The target was the MutS2 protein from Eubacteriales.

Target sequence: MEKKSNGGGVTRTLTDKSQRSASSEIDLRGQTIEEGIMMVDQYIDSCLLMGIKTITIIHGKGTGALRNAIQQHLKNHKAVRSFRLGVYGEGENGVTIAELK

Starting minibinder sequence: MTDEEFKKLFEENVAFVKELAEQFKGDEEVDAYADTFLLMFESPEEMKEKYDTDQKQMDFLRALKARKEAEAAAAQ

Computed backbone of the complex, before any changes:
Amino acid sequence: MEKKSNGGGVTRTLTDKSQRSASSEIDLRGQTIEEGIMMVDQYIDSCLLMGIKTITIIHGKGTGALRNAIQQHLKNHKAVRSFRLGVYGEGENGVTIAELK
Amino acid sequence: MTDEEFKKLFEENVAFVKELAEQFKGDEEVDAYADTFLLMFESPEEMKEKYDTDQKQMDFLRALKARKEAEAAAAQ
């Protein structure tokens, strides 16, 4: 049975923790660039299987290098339609919001 | 919007973003938003296809400019 965990615009805290990585957020803080790219690719694959189309990638504010590398990767990723930094309340420049195809 | 209108809007948005980054050169927050915008929108066609994303980022960038200017004025 497919779970529609984000229907109210609120992250569902009741979601199965074993499936948390396939929710709408992934946290890359503290990872190397190579690790972050691998994590994002695996995460995108999981999200596509679950029908999740909007994801939040947490890279942090003081890791401009990680942000830039992830965004360059997203630009070239065939499953990514678009991306942007967060606006107020979304995590601002500490997160990248990506729309999947 | 017509293709000509999107091309003009794209040029205006890119000019705005580049000017903002120069105005606040070295500001990490401004640099992050400017770099992300310019990477995502490399052509009028990309902006047209993803217009909702463009508008959301432009709305934020306009507010960011106003906030940075207010902060600079308060530091006088």
């Amino acid at each position: 049975m497919e779970k529609k965990s984000n229907g109210g615009g609120v992250t569902r805290t009741l979601t199965d923790k074993s499936q948390r990585s396939a929710s709408s957020e992934i946290d890359l803080r503290g990872q190397t660039i190579e690790e972050g790219i691998m994590m994002v690719d695996q995460y995108i694959d999981s999200c596509l299987l679950m029908g999740i189309k909007t994801i939040t990638i947490i890279h942090g504010k003081g890791t401009g290098a990680l942000r830039n590398a992830i965004q360059q990767h997203l630009k070239n990723h065939k499953a990514v339609r678009s991306f942007r930094l967060g606006v107020y309340g979304e995590g601002e420049n500490g997160v990248t919001i990506a729309e999947l195809k | 919007m017509t293709d000509e209108e999107f091309k003009k809007l794209f040029e205006e948005n890119v000019a705005f973003v580049k000017e903002l980054a120069e105005q606040f050169k070295g500001d990490e927050e401004v640099d992050a938003y400017a770099d992300t915008f310019l990477l995502m929108f490399e052509s009028p066609e990309e902006m047209k296809e993803k217009y909702d994303t463009d508008q959301k980022q432009m709305d934020f960038l306009r507010a960011l400019k106003a906030r940075k200017e207010a902060e600079a004025a308060a530091a006088q």

All structures and effects on binding described here were computed, not measured.

## Mutant 1: positions 33 and 42

The binder's first changes were tyrosine 33 to phenylalanine and glutamate 42 to methionine. The tyrosine had rested against target Leu85 and Asn93 and hydrogen-bonded to the backbone of Gly86 and Asn93, while the glutamate had formed a salt bridge with target Lys75. The mutant came out far behind its parent, the starting design, in the prediction. Phenylalanine kept the packing but lacked the hydroxyl for those hydrogen bonds, and methionine only grazed Lys75. The missing hydroxyl was a plausible cause, although the changes were not separated.

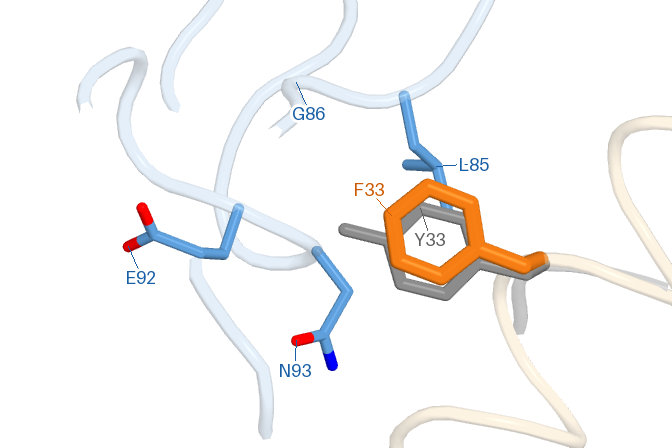
Tyrosine 33 to phenylalanine, with the old side chain in gray, the new one in orange, and target Leu85, Gly86, Glu92 and Asn93 in blue. Dashes in these pictures mark polar contacts in a single prediction; the description keeps to bonds found in a majority of the models.

## Mutant 2: positions 32 and 57

Alanine 32 to glycine was paired with glutamine 57 to aspartate. The alanine had touched target Arg67, and the glutamine had lain against target Arg84 while hydrogen-bonding to the Leu85 backbone. Predicted binding was greatly reduced. The binder could not be placed reliably, leaving its new contacts unknown. Glycine may have loosened the binder's second helix, and aspartate may have been unable to replace the longer glutamine's hydrogen bond.

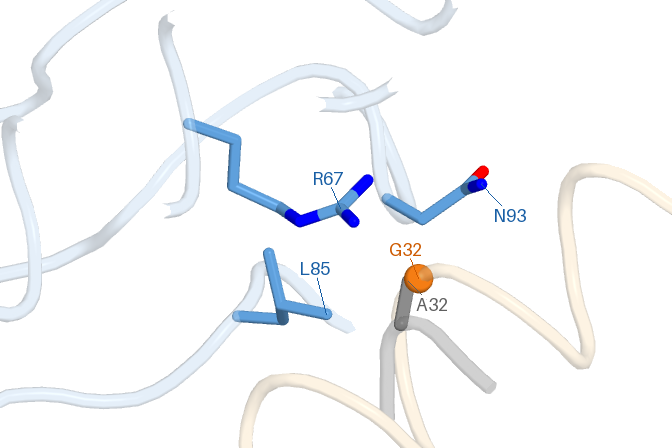
Alanine 32 to glycine, with target Arg67, Leu85 and Asn93.

## Mutant 3: position 33

Tyrosine 33 to histidine replaced the ring that had linked target Leu85, Gly86 and Asn93. This mutant underperformed badly in silico. Histidine touched only Leu85, suggesting that a smaller ring, even a polar one, could not reach the backbone groups used by the tyrosine hydroxyl.

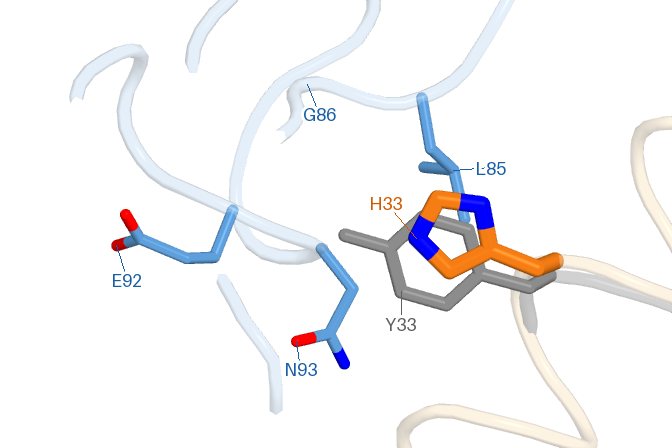
Tyrosine 33 to histidine, with target Leu85, Gly86, Glu92 and Asn93.

## Mutant 4: position 40

Methionine 40 to histidine altered a residue that had leaned on target Ser82 and Phe83 and bonded through its backbone to Lys75. The change was predicted to be damaging. Histidine kept those contacts and added a hydrogen bond to the Phe83 backbone, but binder Leu39 lost contact with Lys75 and binder Glu42 lost its salt bridge. The rigid ring probably fitted among its neighbours less well than flexible methionine.

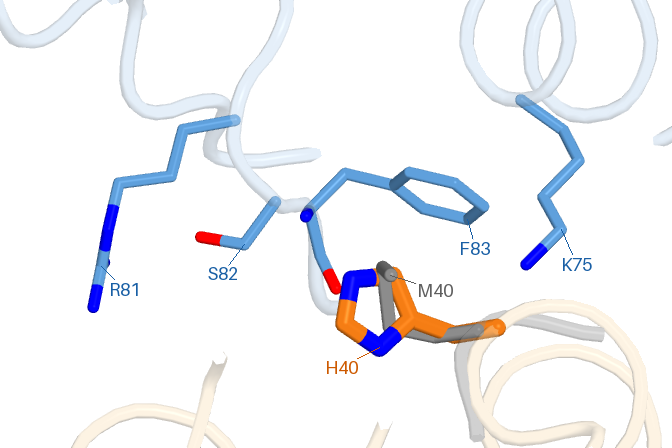
Methionine 40 to histidine, with target Lys75, Arg81, Ser82 and Phe83.

## Mutant 5: positions 46 and 57

This mutant combined glutamate 46 to tyrosine with glutamine 57 to histidine. The glutamate had paired with target Lys75, and the glutamine had contacted target Arg84 and the Leu85 backbone. By the model, it was much less likely to bind. Tyrosine traded the salt bridge for a hydrogen bond to the target's Arg81 backbone, while histidine scarcely reached Leu85. Either the lost charge pair or the lost glutamine contacts could have been responsible.

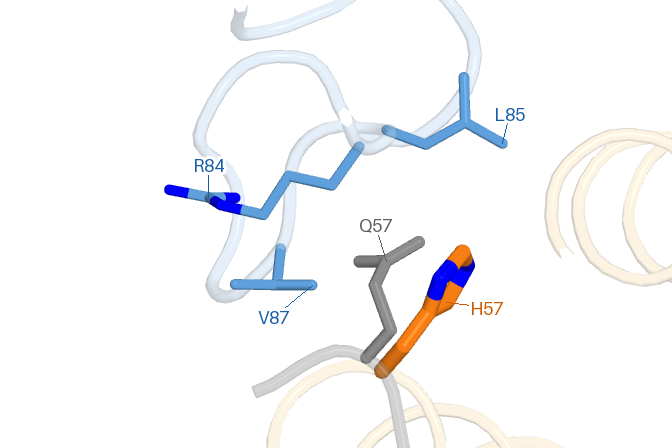
Glutamine 57 to histidine, with target Arg84, Leu85 and Val87.

## Mutant 6: positions 42 and 60

Glutamate 42 to glutamine came with phenylalanine 60 to histidine. The glutamate had formed a salt bridge with target Lys75, and the phenylalanine had sat against target Val87 and Tyr88. The mutant outperformed the parent in silico and became the new parent. Histidine kept both ring contacts, whereas glutamine only brushed Lys75, so that salt bridge appeared dispensable. A more polar ring may have suited position 60, but the contacts did not explain the gain, and neither change could be credited alone.

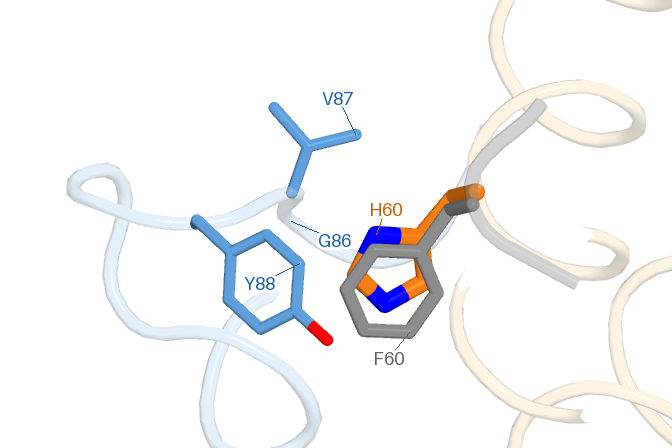
Phenylalanine 60 to histidine, with target Gly86, Val87 and Tyr88.

## Mutant 7: position 29

Glutamate 29 to serine shortened a side chain that had only skimmed target Asn93. Predicted binding was essentially unchanged, and the parent was retained. Serine made the same marginal contact, suggesting that little depended on length or charge here.

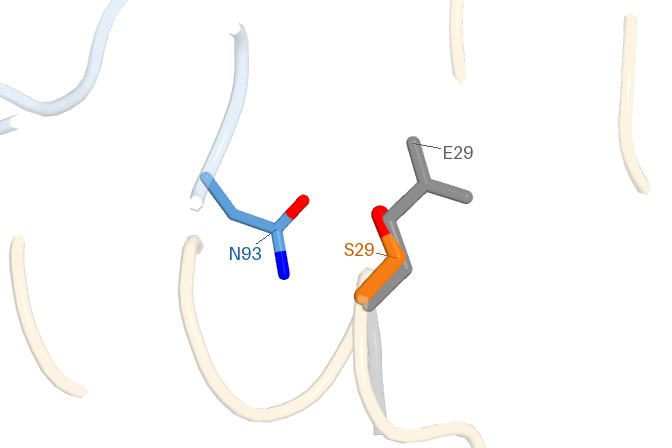
Glutamate 29 to serine, with target Asn93.

## Mutant 8: position 36

Threonine 36 to asparagine changed a residue nestled among target Gln71, Phe83, Arg84 and Leu85 and hydrogen-bonded to Gln71. The mutant came out behind in the prediction. Asparagine kept the Gln71 bond but lost Phe83, and it bonded to the Leu85 backbone while binder Gln57 stopped doing so. It seemed to have given up threonine's snug packing merely to exchange one hydrogen bond for another.

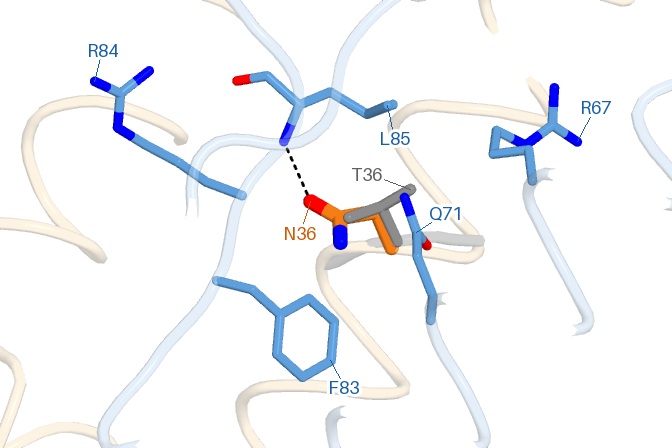
Threonine 36 to asparagine, with target Gln71, Phe83, Arg84 and Leu85.

## Mutant 9: position 28

Glutamate 28 to asparagine removed a charge in faint contact with target Gly62. The change was predicted to be tolerated, without benefit, and was not kept. Asparagine lightly touched target Asn93 instead, consistent with a position at the edge of the interface. Binder His60 also lost contact with target Tyr88, at no evident cost.

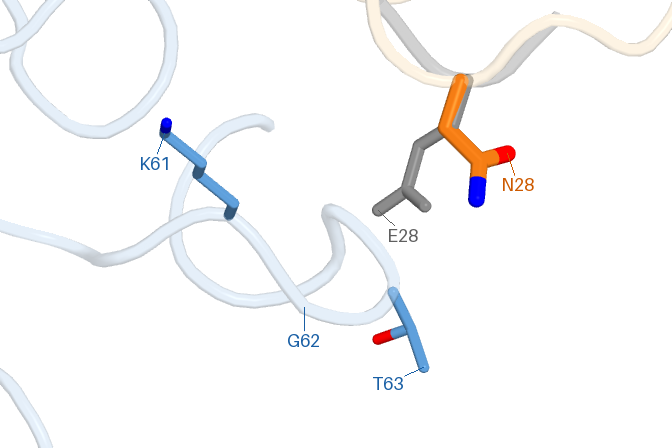
Glutamate 28 to asparagine, with target Lys61, Gly62 and Thr63.

## Mutant 10: position 52

Aspartate 52 to tyrosine replaced the parent's salt-bridge partner for target Arg81. Predicted binding was sharply reduced. Tyrosine found no stable contact, and the backbone of binder Glu49 also lost its hydrogen bond to Arg81. The negative charge had probably helped hold that arginine in place.

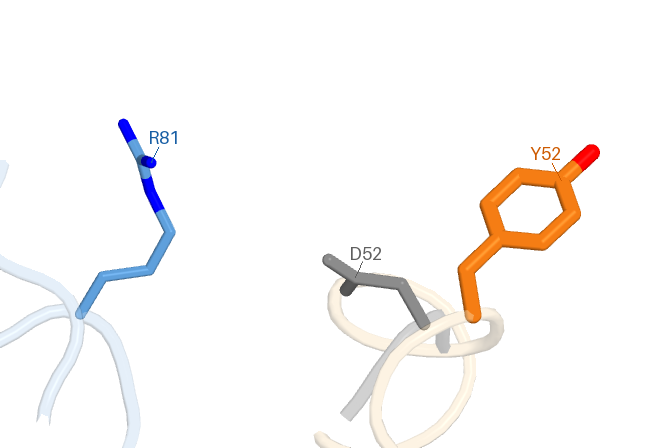
Aspartate 52 to tyrosine, with target Arg81.

## Mutant 11: position 32

Alanine 32 to isoleucine enlarged a side chain that had rested on target Arg67. The mutant underperformed in silico. Isoleucine kept that contact and also reached target Leu85 and Asn93, but binder His60 and the binder's own Arg67 both lost target Tyr88. The extra bulk may have crowded the surface used by binder Tyr33.

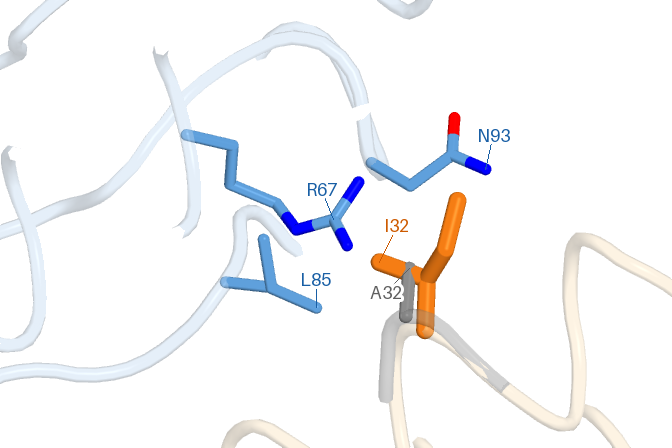
Alanine 32 to isoleucine, with target Arg67, Leu85 and Asn93.

## Mutant 12: position 60

Histidine 60 to methionine replaced the ring lying against target Val87 and Tyr88. By the model, this mutant was less likely to bind. Methionine touched only Val87. A flat ring may have fitted this surface better than a flexible chain, since losing Tyr88 had not by itself hurt mutant 9.

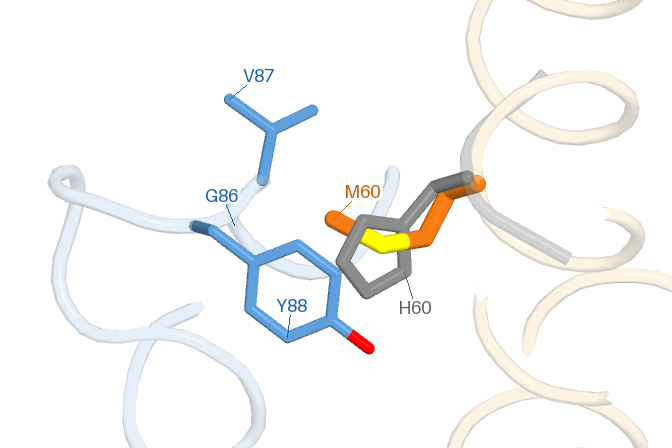
Histidine 60 to methionine, with target Gly86, Val87 and Tyr88.

## Mutant 13: positions 29 and 40

Glutamate 29 to histidine accompanied methionine 40 to tyrosine. The glutamate had grazed target Asn93, and the methionine side chain had covered target Ser82 and Phe83. Together the changes were predicted to be severely damaging. Histidine settled against Asn93 and tyrosine preserved methionine's contacts, while binder His60 and Arg67 lost target Tyr88. The contacts did not account for so large a drop, though a poorly fitting ring at position 40 would agree with mutant 4.

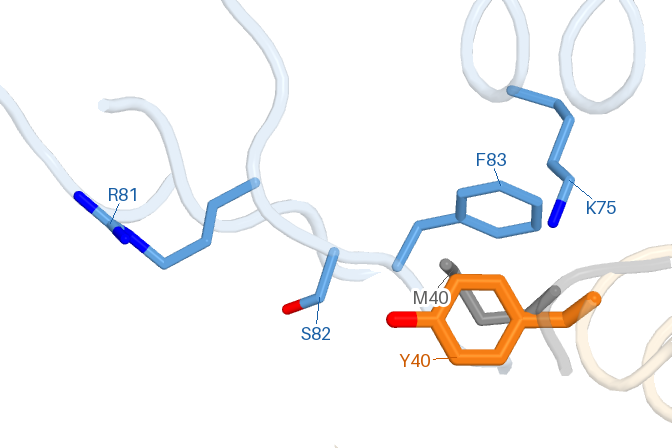
Methionine 40 to tyrosine, with target Lys75, Arg81, Ser82 and Phe83.

## Mutant 14: position 29

Glutamate 29 to glutamine neutralized the side chain at the fringe of target Asn93. The mutant came out about level in the prediction and was not carried forward. Glutamine made only glancing contact with target Glu92 and Asn93, again suggesting that this charge mattered little.

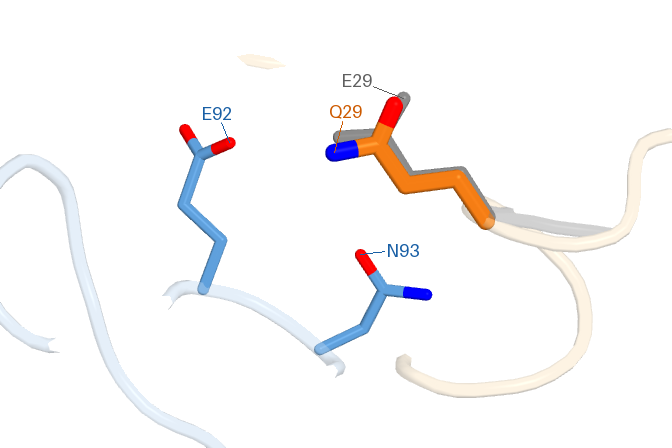
Glutamate 29 to glutamine, with target Glu92 and Asn93.

## Mutant 15: positions 29 and 33

Glutamate 29 to glutamine was combined with tyrosine 33 to valine. The glutamate had brushed target Asn93, whereas the tyrosine had engaged target Leu85, Gly86 and Asn93. The pair underperformed by a wide margin in silico. Glutamine hydrogen-bonded to target Glu92, but valine retained only Leu85. Because the glutamine alone had been tolerated, losing tyrosine's reach and backbone bonds was the likely cause.

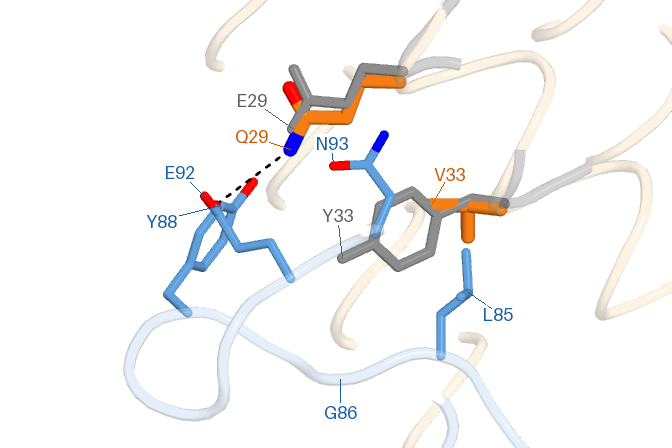
Tyrosine 33 to valine and glutamate 29 to glutamine, with target Leu85, Gly86, Tyr88, Glu92 and Asn93.

## Mutant 16: position 57

Glutamine 57 to phenylalanine replaced the amide that had lain along target Arg84 and bonded to the Leu85 backbone. Predicted binding was strongly reduced. The ring kept Arg84 but could not make the hydrogen bond. Binder Asp52 also lost its salt bridge to target Arg81, and binder Thr53 lost target Ser82, suggesting that the binder's fourth helix sat less well along the target strand.

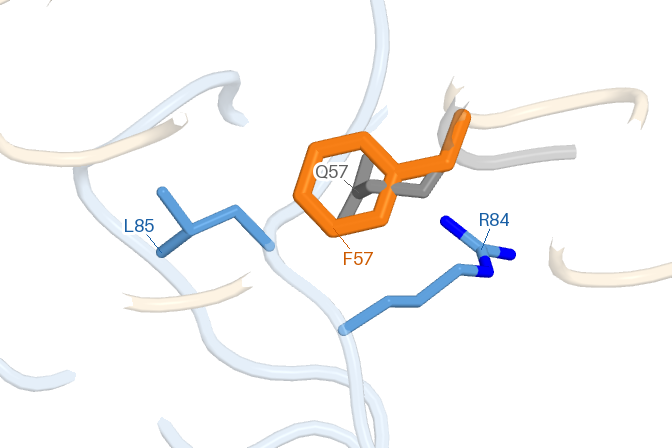
Glutamine 57 to phenylalanine, with target Arg84 and Leu85.

## Mutant 17: position 52

Aspartate 52 to tryptophan exchanged the acid paired with target Arg81 for a large aromatic. The mutant fell far behind in the prediction. Like tyrosine, tryptophan made no lasting target contact, supporting the inference that bulk could not substitute for the salt bridge.

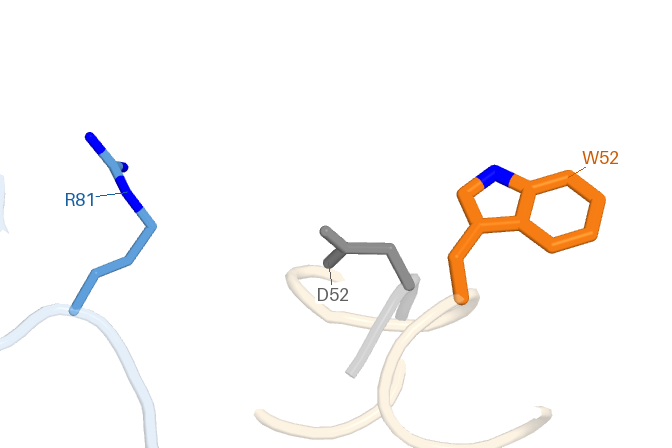
Aspartate 52 to tryptophan, with target Arg81.

## Mutant 18: position 56

Lysine 56 to isoleucine changed a positively charged residue that had touched target Arg84 and Val87. The change was predicted to be advantageous, and this mutant became the parent. Isoleucine lost Val87 but stayed against Arg84. It probably helped by preserving nonpolar contact with the arginine while removing the repulsion between two nearby positive charges.

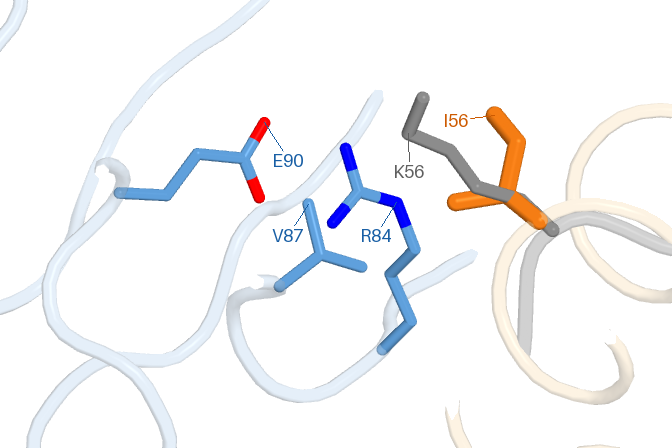
Lysine 56 to isoleucine, with target Arg84, Val87 and Glu90.

## Mutant 19: positions 40 and 50

Methionine 40 to alanine was paired with lysine 50 to proline. The methionine had rested on target Ser82 and Phe83, and the lysine, in a binder loop, on target Arg81 and Ser82. The mutant was far less likely to bind, by the model. Alanine kept only the backbone bond to target Lys75, proline had no consistent contact, and the binder shifted, losing its hold on target Arg67. Lost packing, a constrained loop or both may have unseated it.

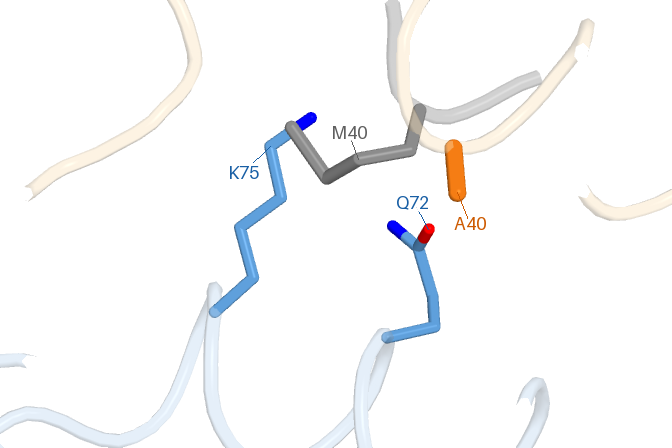
Methionine 40 to alanine, with the parent overlaid on the new pose beside target Gln72 and Lys75.

## The best design

The best design was mutant 18, carrying glutamate 42 to glutamine, lysine 56 to isoleucine and phenylalanine 60 to histidine. Its interface was modelled with confidence, and predicted binding was improved over the start.

Final sequence: MTDEEFKKLFEENVAFVKELAEQFKGDEEVDAYADTFLLMFQSPEEMKEKYDTDQIQMDHLRALKARKEAEAAAAQ

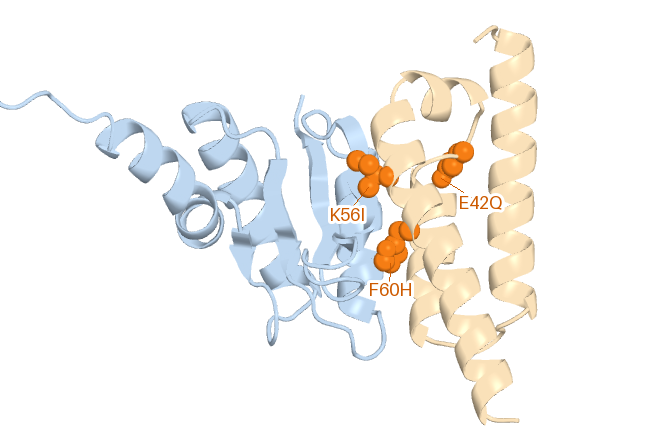
The final complex, with the target in pale blue, the binder in pale orange and the changed side chains as orange spheres.

## What the predictions favored

The predictions favored a binder that followed the target strand from Arg81 to Val87 and hydrogen-bonded to its backbone. On the binder, that meant Tyr33 with both ring and hydroxyl, the long amide of Gln57, compact Ala32 and Thr36, and flexible, nonpolar Met40. A ring was preferred at position 60, while peripheral positions 28 and 29 accepted the neutral polar residues tried singly.

The target's basic surface favored acidic Asp52 opposite its Arg81 and nonpolar Ile56 beside its Arg84. The final model also paired binder Asp35 with target Arg67 and binder Glu46 with target Lys75, and set binder Leu39 against the target helix, though none was tested alone. The predictions argued against a positive charge near target Arg84, aromatics at binder positions 40, 52 and 57, and extra contacts bought at the expense of existing packing or backbone hydrogen bonds.